Side-chain requirements of a minibinder against a Streptomyces M60 family metallopeptidase

The binder covered a mostly helical surface of its target, an M60 family metallopeptidase from an unclassified Streptomyces, where exposed hydrophobic side chains lay alongside several arginines. The target sequence may represent a single domain of the enzyme.

Target sequence: MHQQFAYRPAGLTEVSVNIYSLAAQRIFGQTSNLLTVNTTTGLNWFQTALPKLGTPGLSFATSFGAYEKLVSLRQLELAFGTGIWPRLHRLIREENPQSDWQTQDALRWSNFATYTSRISGYDLTDFYVDKWAYPIDADGKAALAALNLPTPPVDPSTLTD

Starting binder, 91 residues: MSDKEILEELRKLFVSDDKEKQIKAAKVLIEYFGDKIDEVVELFLEVAEEKFKQGEKYMAEFFSMFAYEYEENPGNKEEILKNFLAALEKR

Backbone model:
Amino acid sequence: MHQQFAYRPAGLTEVSVNIYSLAAQRIFGQTSNLLTVNTTTGLNWFQTALPKLGTPGLSFATSFGAYEKLVSLRQLELAFGTGIWPRLHRLIREENPQSDWQTQDALRWSNFATYTSRISGYDLTDFYVDKWAYPIDADGKAALAALNLPTPPVDPSTLTD
Amino acid sequence: MSDKEILEELRKLFVSDDKEKQIKAAKVLIEYFGDKIDEVVELFLEVAEEKFKQGEKYMAEFFSMFAYEYEENPGNKEEILKNFLAALEKR
């Protein structure tokens, strides 16, 4: 049985299934679904999501639709390359962080953030917490801080296709 | 020459922009390292990261996606490497 992003937070389930379709679009020269313009607003999904980032009261779970949430993962790919995903899978498999998806989802969020920060070599706290309002709890924020990593030289939350 | 040294030479060939060198490296990889899943995945990821630093976005993604498929489907390793070689040849 194949699991896409085993141990992923529940709120990223629909996002992870789209990573491969977006990659296929790029490999075959097709226009990204993230660049599709909503005819009602005249905006693509980057243009829809980015003005919301860092605003008061923002919640990743409730302030963004699925394609907007997918923008956050695409920004990580733009900053660090798509190799971040197989590196994440290897790291999760090797360290085997035990977390129950029904009762320990906060730990899954924290692990996603700390593992991707370790892989990138940068402290992604601002990206996850301050810009996108990922539900990283106090323990997760402390774990990110303990990594002692530099801030990224380019703010990934500014990146677009 | 140790396995580590051979894999480093393969990495250099894959990082090059030379199709014939990449195809040669793929054939060596398949013949001598095709059953060494962790080594193959790490090699592809190192190449993908180097291509990304060079601004070679298509090839960076190419290597990272084959690394992902190989890690996710270890029972299909021969098929995945055969498809990798075929995809390099079609470039």

All structures were computational models, and every effect on binding was predicted from them rather than measured.

Initially, binder helix 3 ran along the target from Ala79 to Arg93, while helix 4 met target Tyr20, Ala23, Arg26, Ile27 and the stretch from Thr82 to Arg93. Each candidate was made from the best design so far and compared with it. All mutations refer to the binder.

1. The mutation p.Phe62Val was flagged as a possible affinity gain and was carried forward. In helix 4, Phe62 had made no steady target contact, whereas valine packed against target Ile27. Binder Tyr58 also gained a hydrogen bond to the Ile27 backbone, and binder Lys90 reached target Phe28. The compact side chain probably let this hydrophobic patch settle closer.

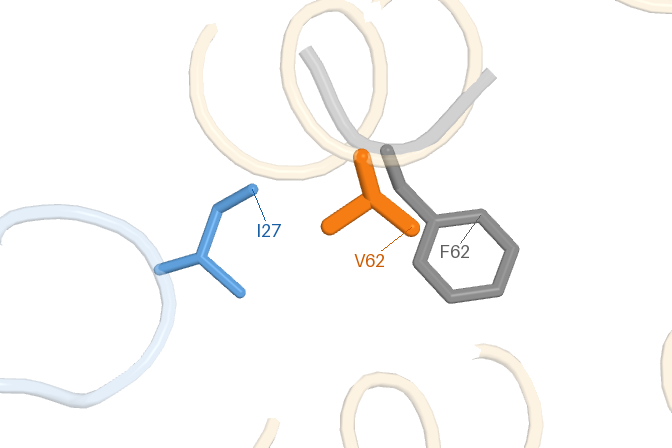
Close-up of p.Phe62Val and target Ile27, with the old side chain in gray, the new one in orange and the target in blue. Each close-up shows one of several predicted models, with close polar atoms joined by dashes; the text follows the consensus of the predictions, so the two can differ.

2. Together, p.Glu42Asn, p.Ser64Ala and p.Asn73Tyr amounted to a large predicted setback and were discarded. Glu42 in helix 3 had formed a salt bridge with target Arg87, Ser64 in helix 4 had hydrogen-bonded to target Thr82, and loop residue Asn73 had grazed target Met1. No reliable binding arrangement emerged. Losing the acid was a plausible cause, although no mutation was isolated.

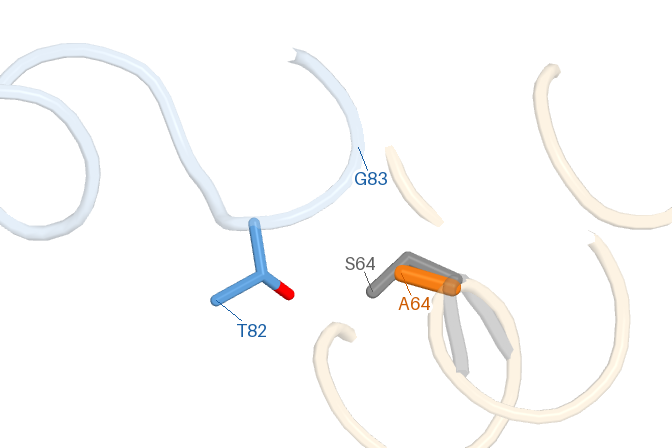
Close-up of p.Ser64Ala with target Thr82 and Gly83, the variant overlaid on the earlier pose.

3. With p.Glu42Leu, p.Leu45Met and p.Glu71Ile engineered in, the binder was predicted to be a far looser partner, and they were dropped. The two glutamates had paired with target Arg87, Arg90 and Arg93, while Leu45 had rested on target Pro86 and Arg87. The complex could not be modelled confidently, perhaps because hydrophobic replacements left the arginines without these countercharges.

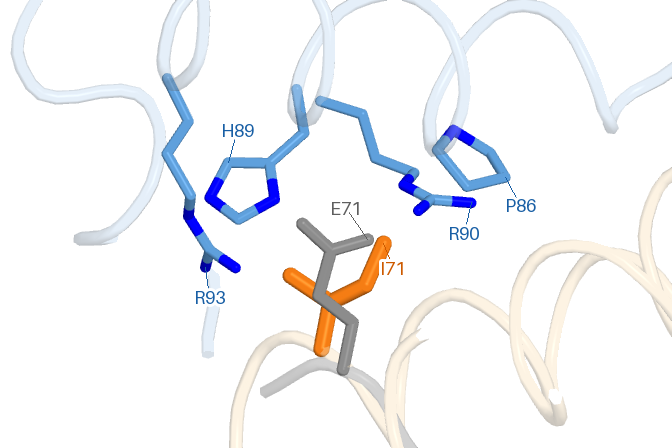
Close-up of p.Glu71Ile with target Pro86, His89, Arg90 and Arg93, overlaid on the earlier pose.

4. The combination of p.Asp38Tyr, p.Tyr58Val and p.Tyr68His seemed strongly unfavorable to predicted binding and was rejected. It removed the Asp38 salt bridge to target Arg90, the Tyr58 hydroxyl near target Ile27, and the Tyr68 ring that had lain against target Tyr20, Pro86 and His89. The binder's placement became uncertain, so these losses could not be weighed separately.

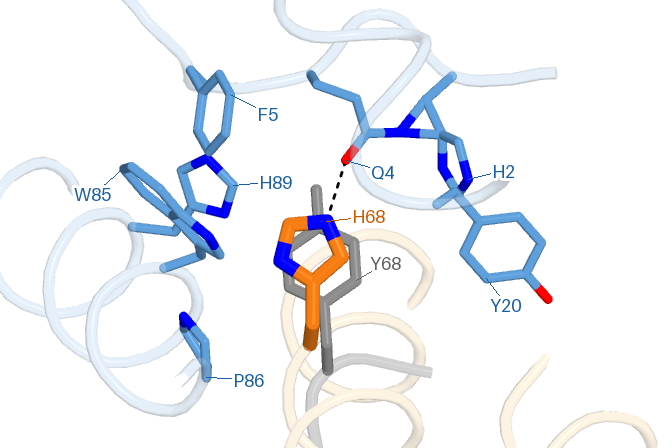
Close-up of p.Tyr68His with target residues including Tyr20, Trp85, Pro86 and His89.

5. Once p.Met65Phe, p.Tyr68Met and p.Glu72Val were made, the binder was expected to grip more tightly, and this became the best design so far. All three lay in helix 4. Phe65 kept the contacts with target Tyr20 and Ile27 and added Ala23. Met68 preserved the tyrosine's contacts and also reached target Phe5 and Trp85. Val72 packed on target His89, replacing a hydrogen bond. Broader hydrophobic coverage apparently outweighed lost packing between binder Glu61 and target Ala23, and between binder Lys90 and target Phe28.

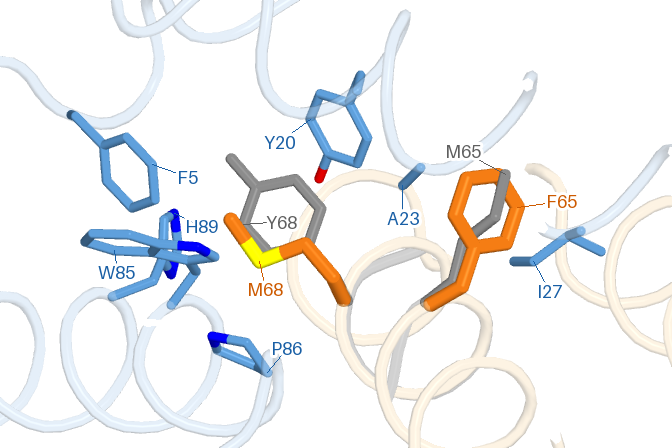
Close-up of p.Tyr68Met and p.Met65Phe with target Phe5, Tyr20, Ala23, Ile27, Trp85, Pro86 and His89.

6. For the variant carrying p.Glu42Asp, p.Glu61His and p.Glu69Ile, predicted affinity fell sharply, and it was set aside. Glu42 had bridged target Arg87 and Arg90, Glu61 had paired with target Arg26, and Glu69 had only brushed target Tyr20. No dependable pose was found. Shortening the first acid and removing the second could each have weakened the charge pairing.

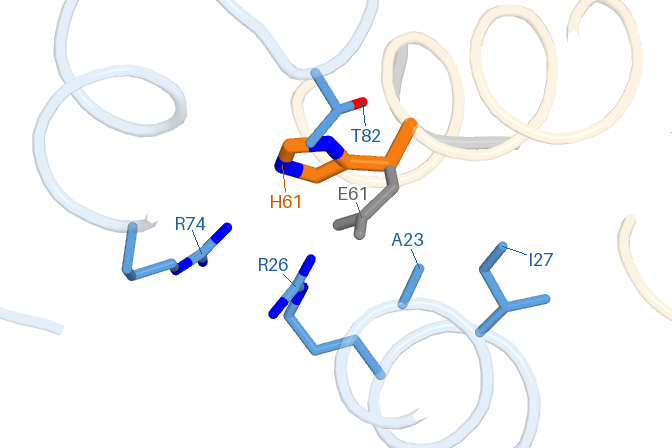
Close-up of p.Glu61His with target residues including Arg26, Ile27 and Thr82, overlaid on the earlier pose.

7. The set p.Phe52Met, p.Glu61Met and p.Val62Tyr was flagged for a possible large affinity loss and was not kept. Phe52, in helix 3, had covered target Ala79, Phe80 and Gly81. Besides removing that ring, the set deprived target Arg26 of its acidic partner and returned a bulky residue to the position facing target Ile27. Any of these could explain why the binder was no longer placed with confidence.

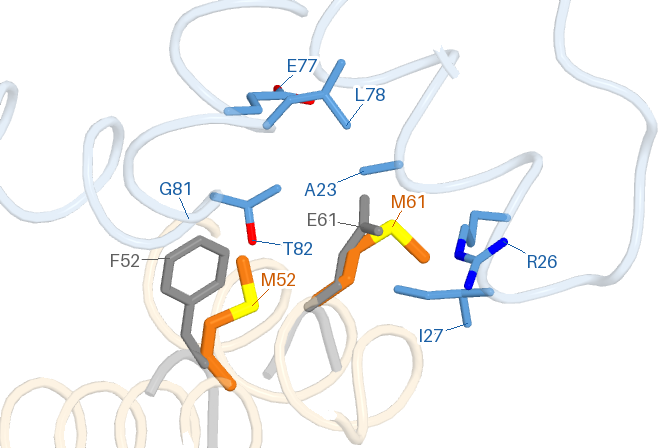
Close-up of p.Glu61Met and p.Phe52Met with target residues including Arg26, Ile27, Gly81 and Thr82.

8. In summary, p.Glu42Ala with p.Val62Ala was a major computed setback, and neither was retained. Ala42 lost the salt bridges to target Arg87 and Arg90, and Ala62 scarcely reached target Ile27. A new backbone hydrogen bond between binder Leu45 and target Arg87 evidently did not compensate for trimming both a charged and a hydrophobic contact.

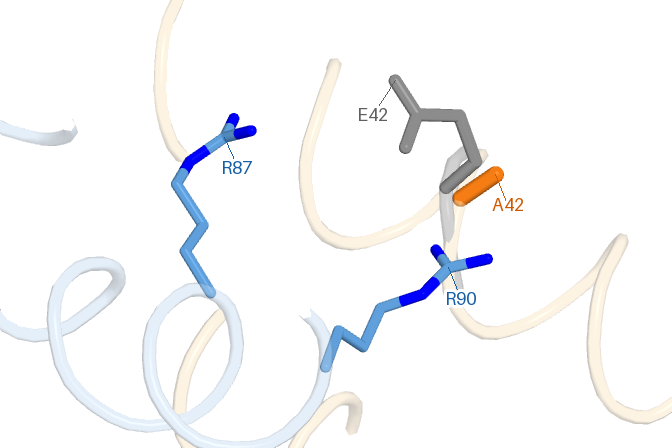
Close-up of p.Glu42Ala with target Arg87 and Arg90.

9. Introducing p.Gly34Thr, p.Lys57Arg and p.Glu61Asp gave the target a tighter predicted partner, and all three were carried forward. Loop position 34 had no steady target contact before or after. Arg57, in helix 4, hydrogen-bonded to the backbone of target Leu78, which lysine had not. Asp61 gave up the glutamate's packing but kept the salt bridge to target Arg26 and gained a hydrogen bond to target Thr82. Either new bond may have helped.

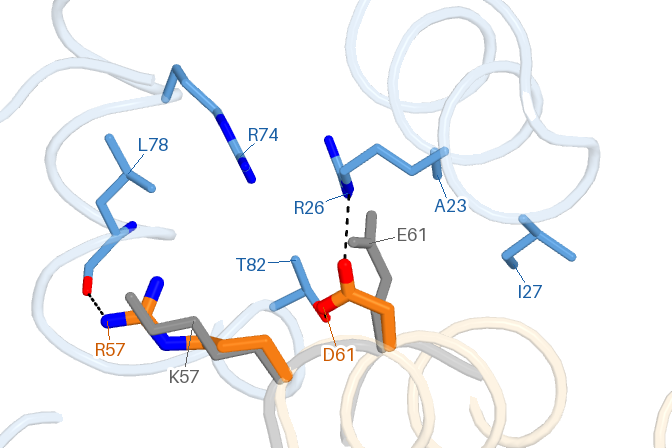
Close-up of p.Glu61Asp and p.Lys57Arg with target residues including Arg26, Leu78 and Thr82.

10. On its own, p.Glu49Asp appeared unfavorable to modelled binding and was discarded. The shorter acid in helix 3 still paired with target Arg87, but binder Glu42 lost its bridge to that arginine. New contacts from binder Phe65 and Glu69 to target Ala24 and Tyr20, respectively, were insufficient. Glutamate's length may have held Arg87 where both acids could reach it.

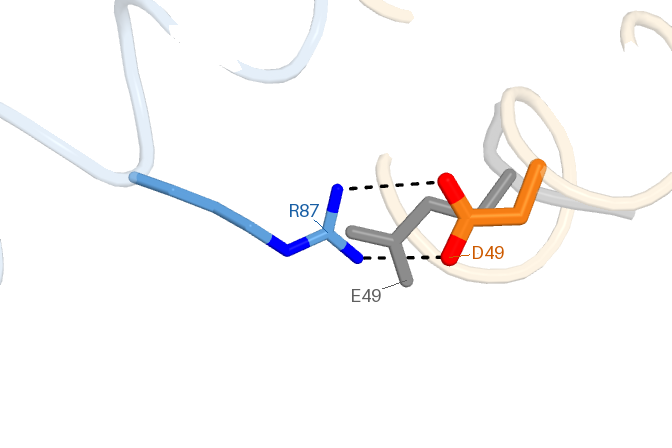
Close-up of p.Glu49Asp with target Arg87.

11. After p.Ser64Ala and p.Ala87Leu, the binder was predicted to hold the target more firmly, making this the best design so far. Ala64 gave up hydrogen bonds to target Thr82 and the Gly83 backbone but still packed on Thr82. In helix 5, Leu87 reached target Phe28, where alanine had made no steady contact. Binder Met68 also gained target Met1, and binder Glu69 packed against and hydrogen-bonded to target Tyr20. The serine's bonds were thus dispensable here, suggesting that candidate 2 had suffered from its other mutations.

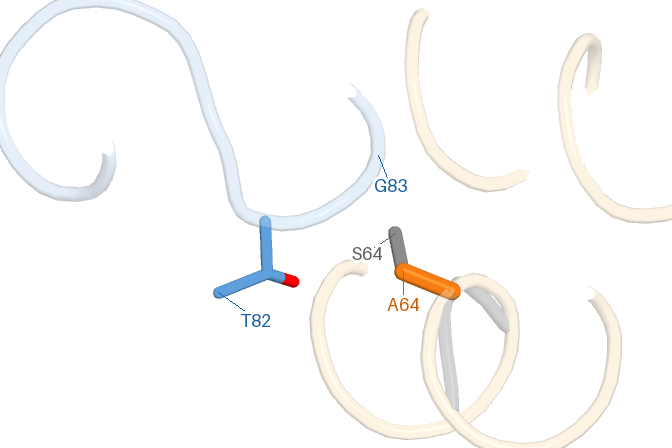
Close-up of p.Ser64Ala with target Thr82 and Gly83.

12. With p.Glu49Asp and p.Lys82Glu, computed affinity fell, and the pair was dropped. Binder position 82, in helix 5, had no steady target contact in either form. Asp49 retained its bridge to target Arg87 while binder Glu42 again lost its own, and binder Leu45 left target Gly83. Despite new bonds to target Arg90, the resemblance to candidate 10 implicated the shorter acid.

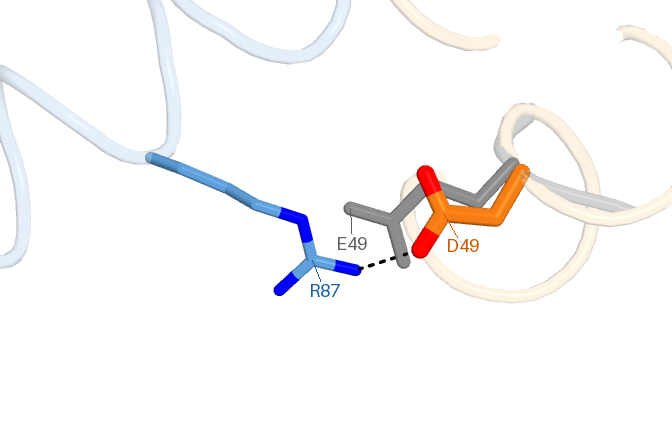
Close-up of p.Glu49Asp with target Arg87.

13. The pair p.Phe52Glu and p.Met68Tyr was flagged as a possible severe loss of affinity and was rejected. Glu52 only skimmed target Gly81, abandoning Ala79 and Phe80. Tyr68 kept target Trp85 and Pro86 but exchanged Met1 and Gln4 for Tyr20. Because earlier designs had accommodated this tyrosine, placing a charge at a hydrophobic contact seemed the likelier cause.

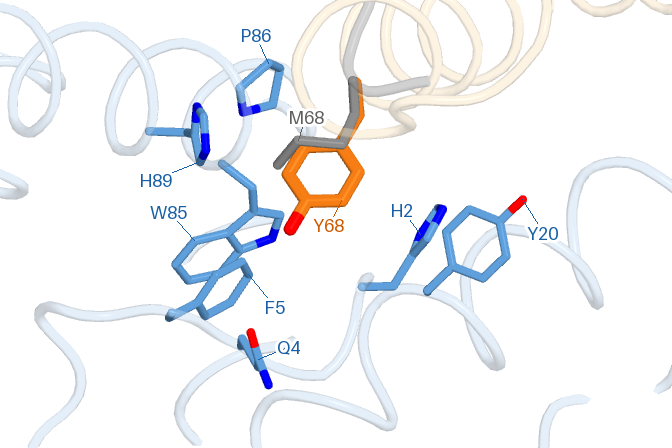
Close-up of p.Met68Tyr with target residues including Gln4, Tyr20, Trp85 and Pro86.

14. Taken together, p.Glu49Asp and p.Ala60Gln were a predicted setback and were not adopted. In helix 4, Ala60 had hardly met target Thr82, whereas glutamine hydrogen-bonded to its backbone and packed on target Gly81. Asp49 still paired with target Arg87, but binder Glu42 once more lost that partner, a cost the added contacts apparently could not offset.

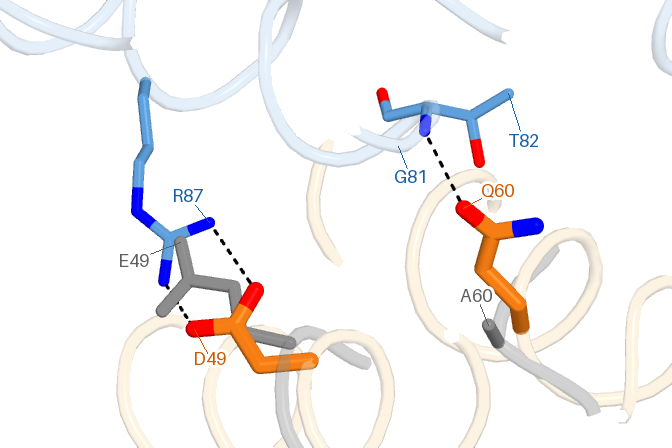
Close-up of p.Ala60Gln and p.Glu49Asp with target Gly81, Thr82 and Arg87.

15. With p.Lys82Glu alone, the binder was predicted to remain an essentially unchanged partner, and the lysine was kept. Neither side chain steadily touched the target. Elsewhere, binder Glu71 gained a salt bridge to target Arg90 and binder Met68 lost target Met1. This neutrality supported attributing the decline of candidate 12 to p.Glu49Asp.

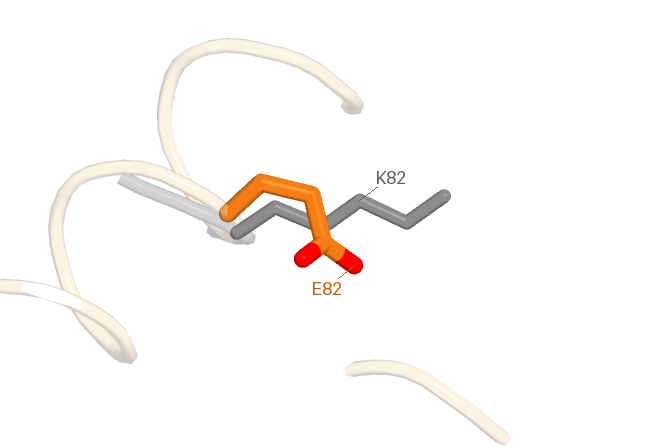
Close-up of p.Lys82Glu, with no target residue near enough to be drawn.

16. Combining p.Leu45Phe with p.Phe52Ile seemed highly unfavorable to computed binding, and both were discarded. Leu45 had fitted against target Gly83, Pro86 and Arg87, and Phe52 against target Ala79, Phe80 and Gly81. Although both positions stayed hydrophobic, the model gave no trustworthy complex, suggesting that shape mattered at one or both.

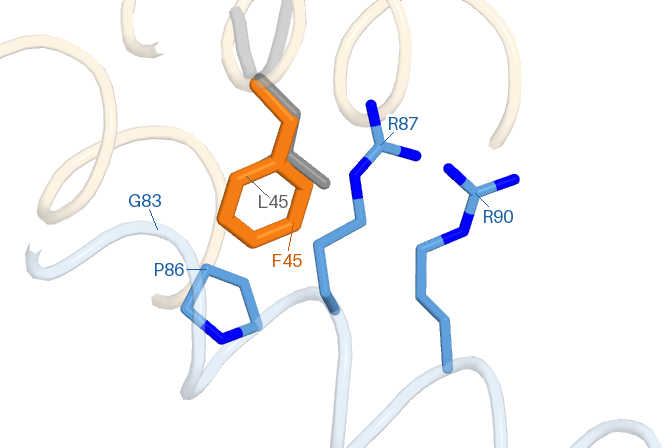
Close-up of p.Leu45Phe with target Gly83, Pro86, Arg87 and Arg90, overlaid on the earlier pose.

17. Once p.Leu45Pro, p.Ala60Ser and p.Glu69Leu were introduced, the expected grip was much looser, and they were dropped. Pro45 kept target Pro86 and Arg87 but lost Gly83, Ser60 remained marginal to target Thr82, and Leu69 no longer engaged target Tyr20. Proline may have distorted helix 3, since binder Asp38 lost target Arg93, Val41 lost Arg90, and Glu42 shifted from Arg87 toward Arg93.

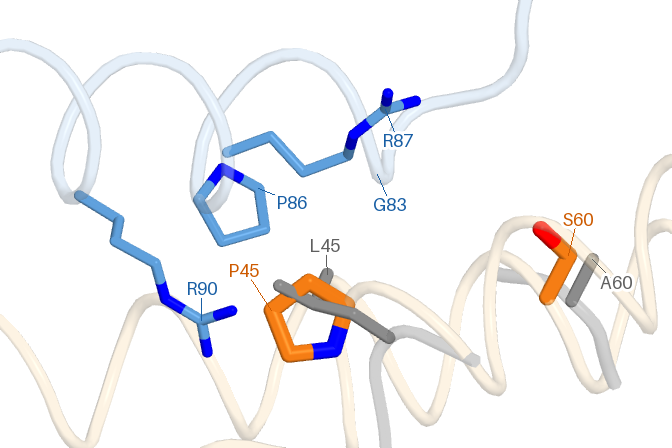
Close-up of p.Leu45Pro and p.Ala60Ser with target Gly83, Pro86, Arg87 and Arg90.

18. For the variant with p.Asp61Glu and p.Ala64Ser, predicted affinity declined, and neither reversion was kept. Glu61 bridged target Arg26 and Arg74 but lost the hydrogen bond to Thr82, while Ser64 restored bonds to target Thr82 and Gly83. However, binder Leu45 lost target Gly83 and binder Ala67 lost target Pro86. The larger side chains may have held the surfaces slightly apart.

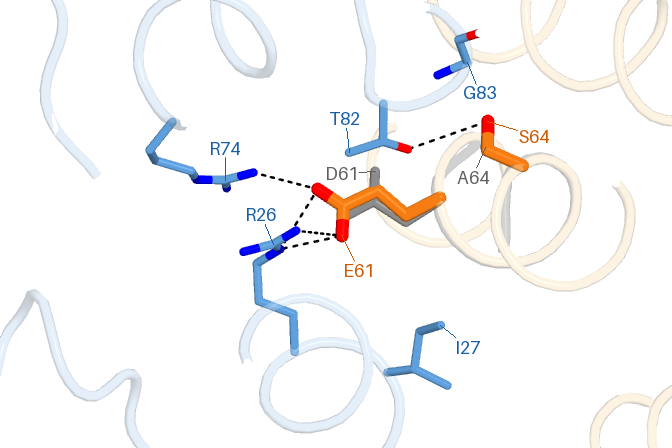
Close-up of p.Asp61Glu and p.Ala64Ser with target Arg26, Ile27, Arg74, Thr82 and Gly83.

The best design overall was candidate 11, which accumulated the mutations of candidates 1, 5, 9 and 11. Its interface was modelled with confidence, and its predicted binding was far better than that of the starting design.

Final binder sequence: MSDKEILEELRKLFVSDDKEKQIKAAKVLIEYFTDKIDEVVELFLEVAEEKFKQGERYMADVFAFFAMEYEVNPGNKEEILKNFLALLEKR

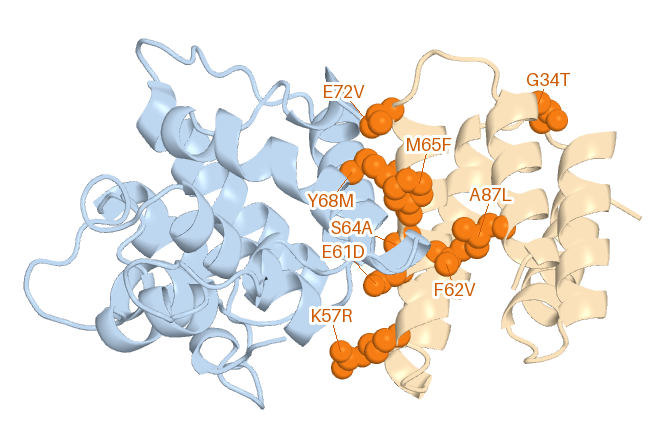
The final complex, with the target in pale blue, the binder in pale orange and side chains that differ from the start as orange spheres.

Overall, the predictions favored hydrophobic packing bordered by acids. Binder Leu45 and Phe52 covered the target from Ala79 to Arg87. Tyr58, a compact Val62 and an aromatic Phe65 surrounded target Ile27, with Leu87 on neighboring Phe28. A flexible Met68 and Val72 together met target Met1, Gln4, Trp85, Pro86 and His89, while a small Ala64 sat against target Thr82. Among the acids, binder Asp38, Glu42, Glu49 and Glu71 served target Arg87, Arg90 and Arg93, Asp61 served Arg26, and Glu69 hydrogen-bonded to Tyr20.

The clearest lessons, from single mutations, were predicted preferences for valine over phenylalanine at binder position 62 and glutamate over aspartate at 49. Less directly, since the mutations came in groups, the predictions argued against replacing Leu45, Phe52 or Glu42, removing the acid at 61, or adding polar contacts at the expense of close packing.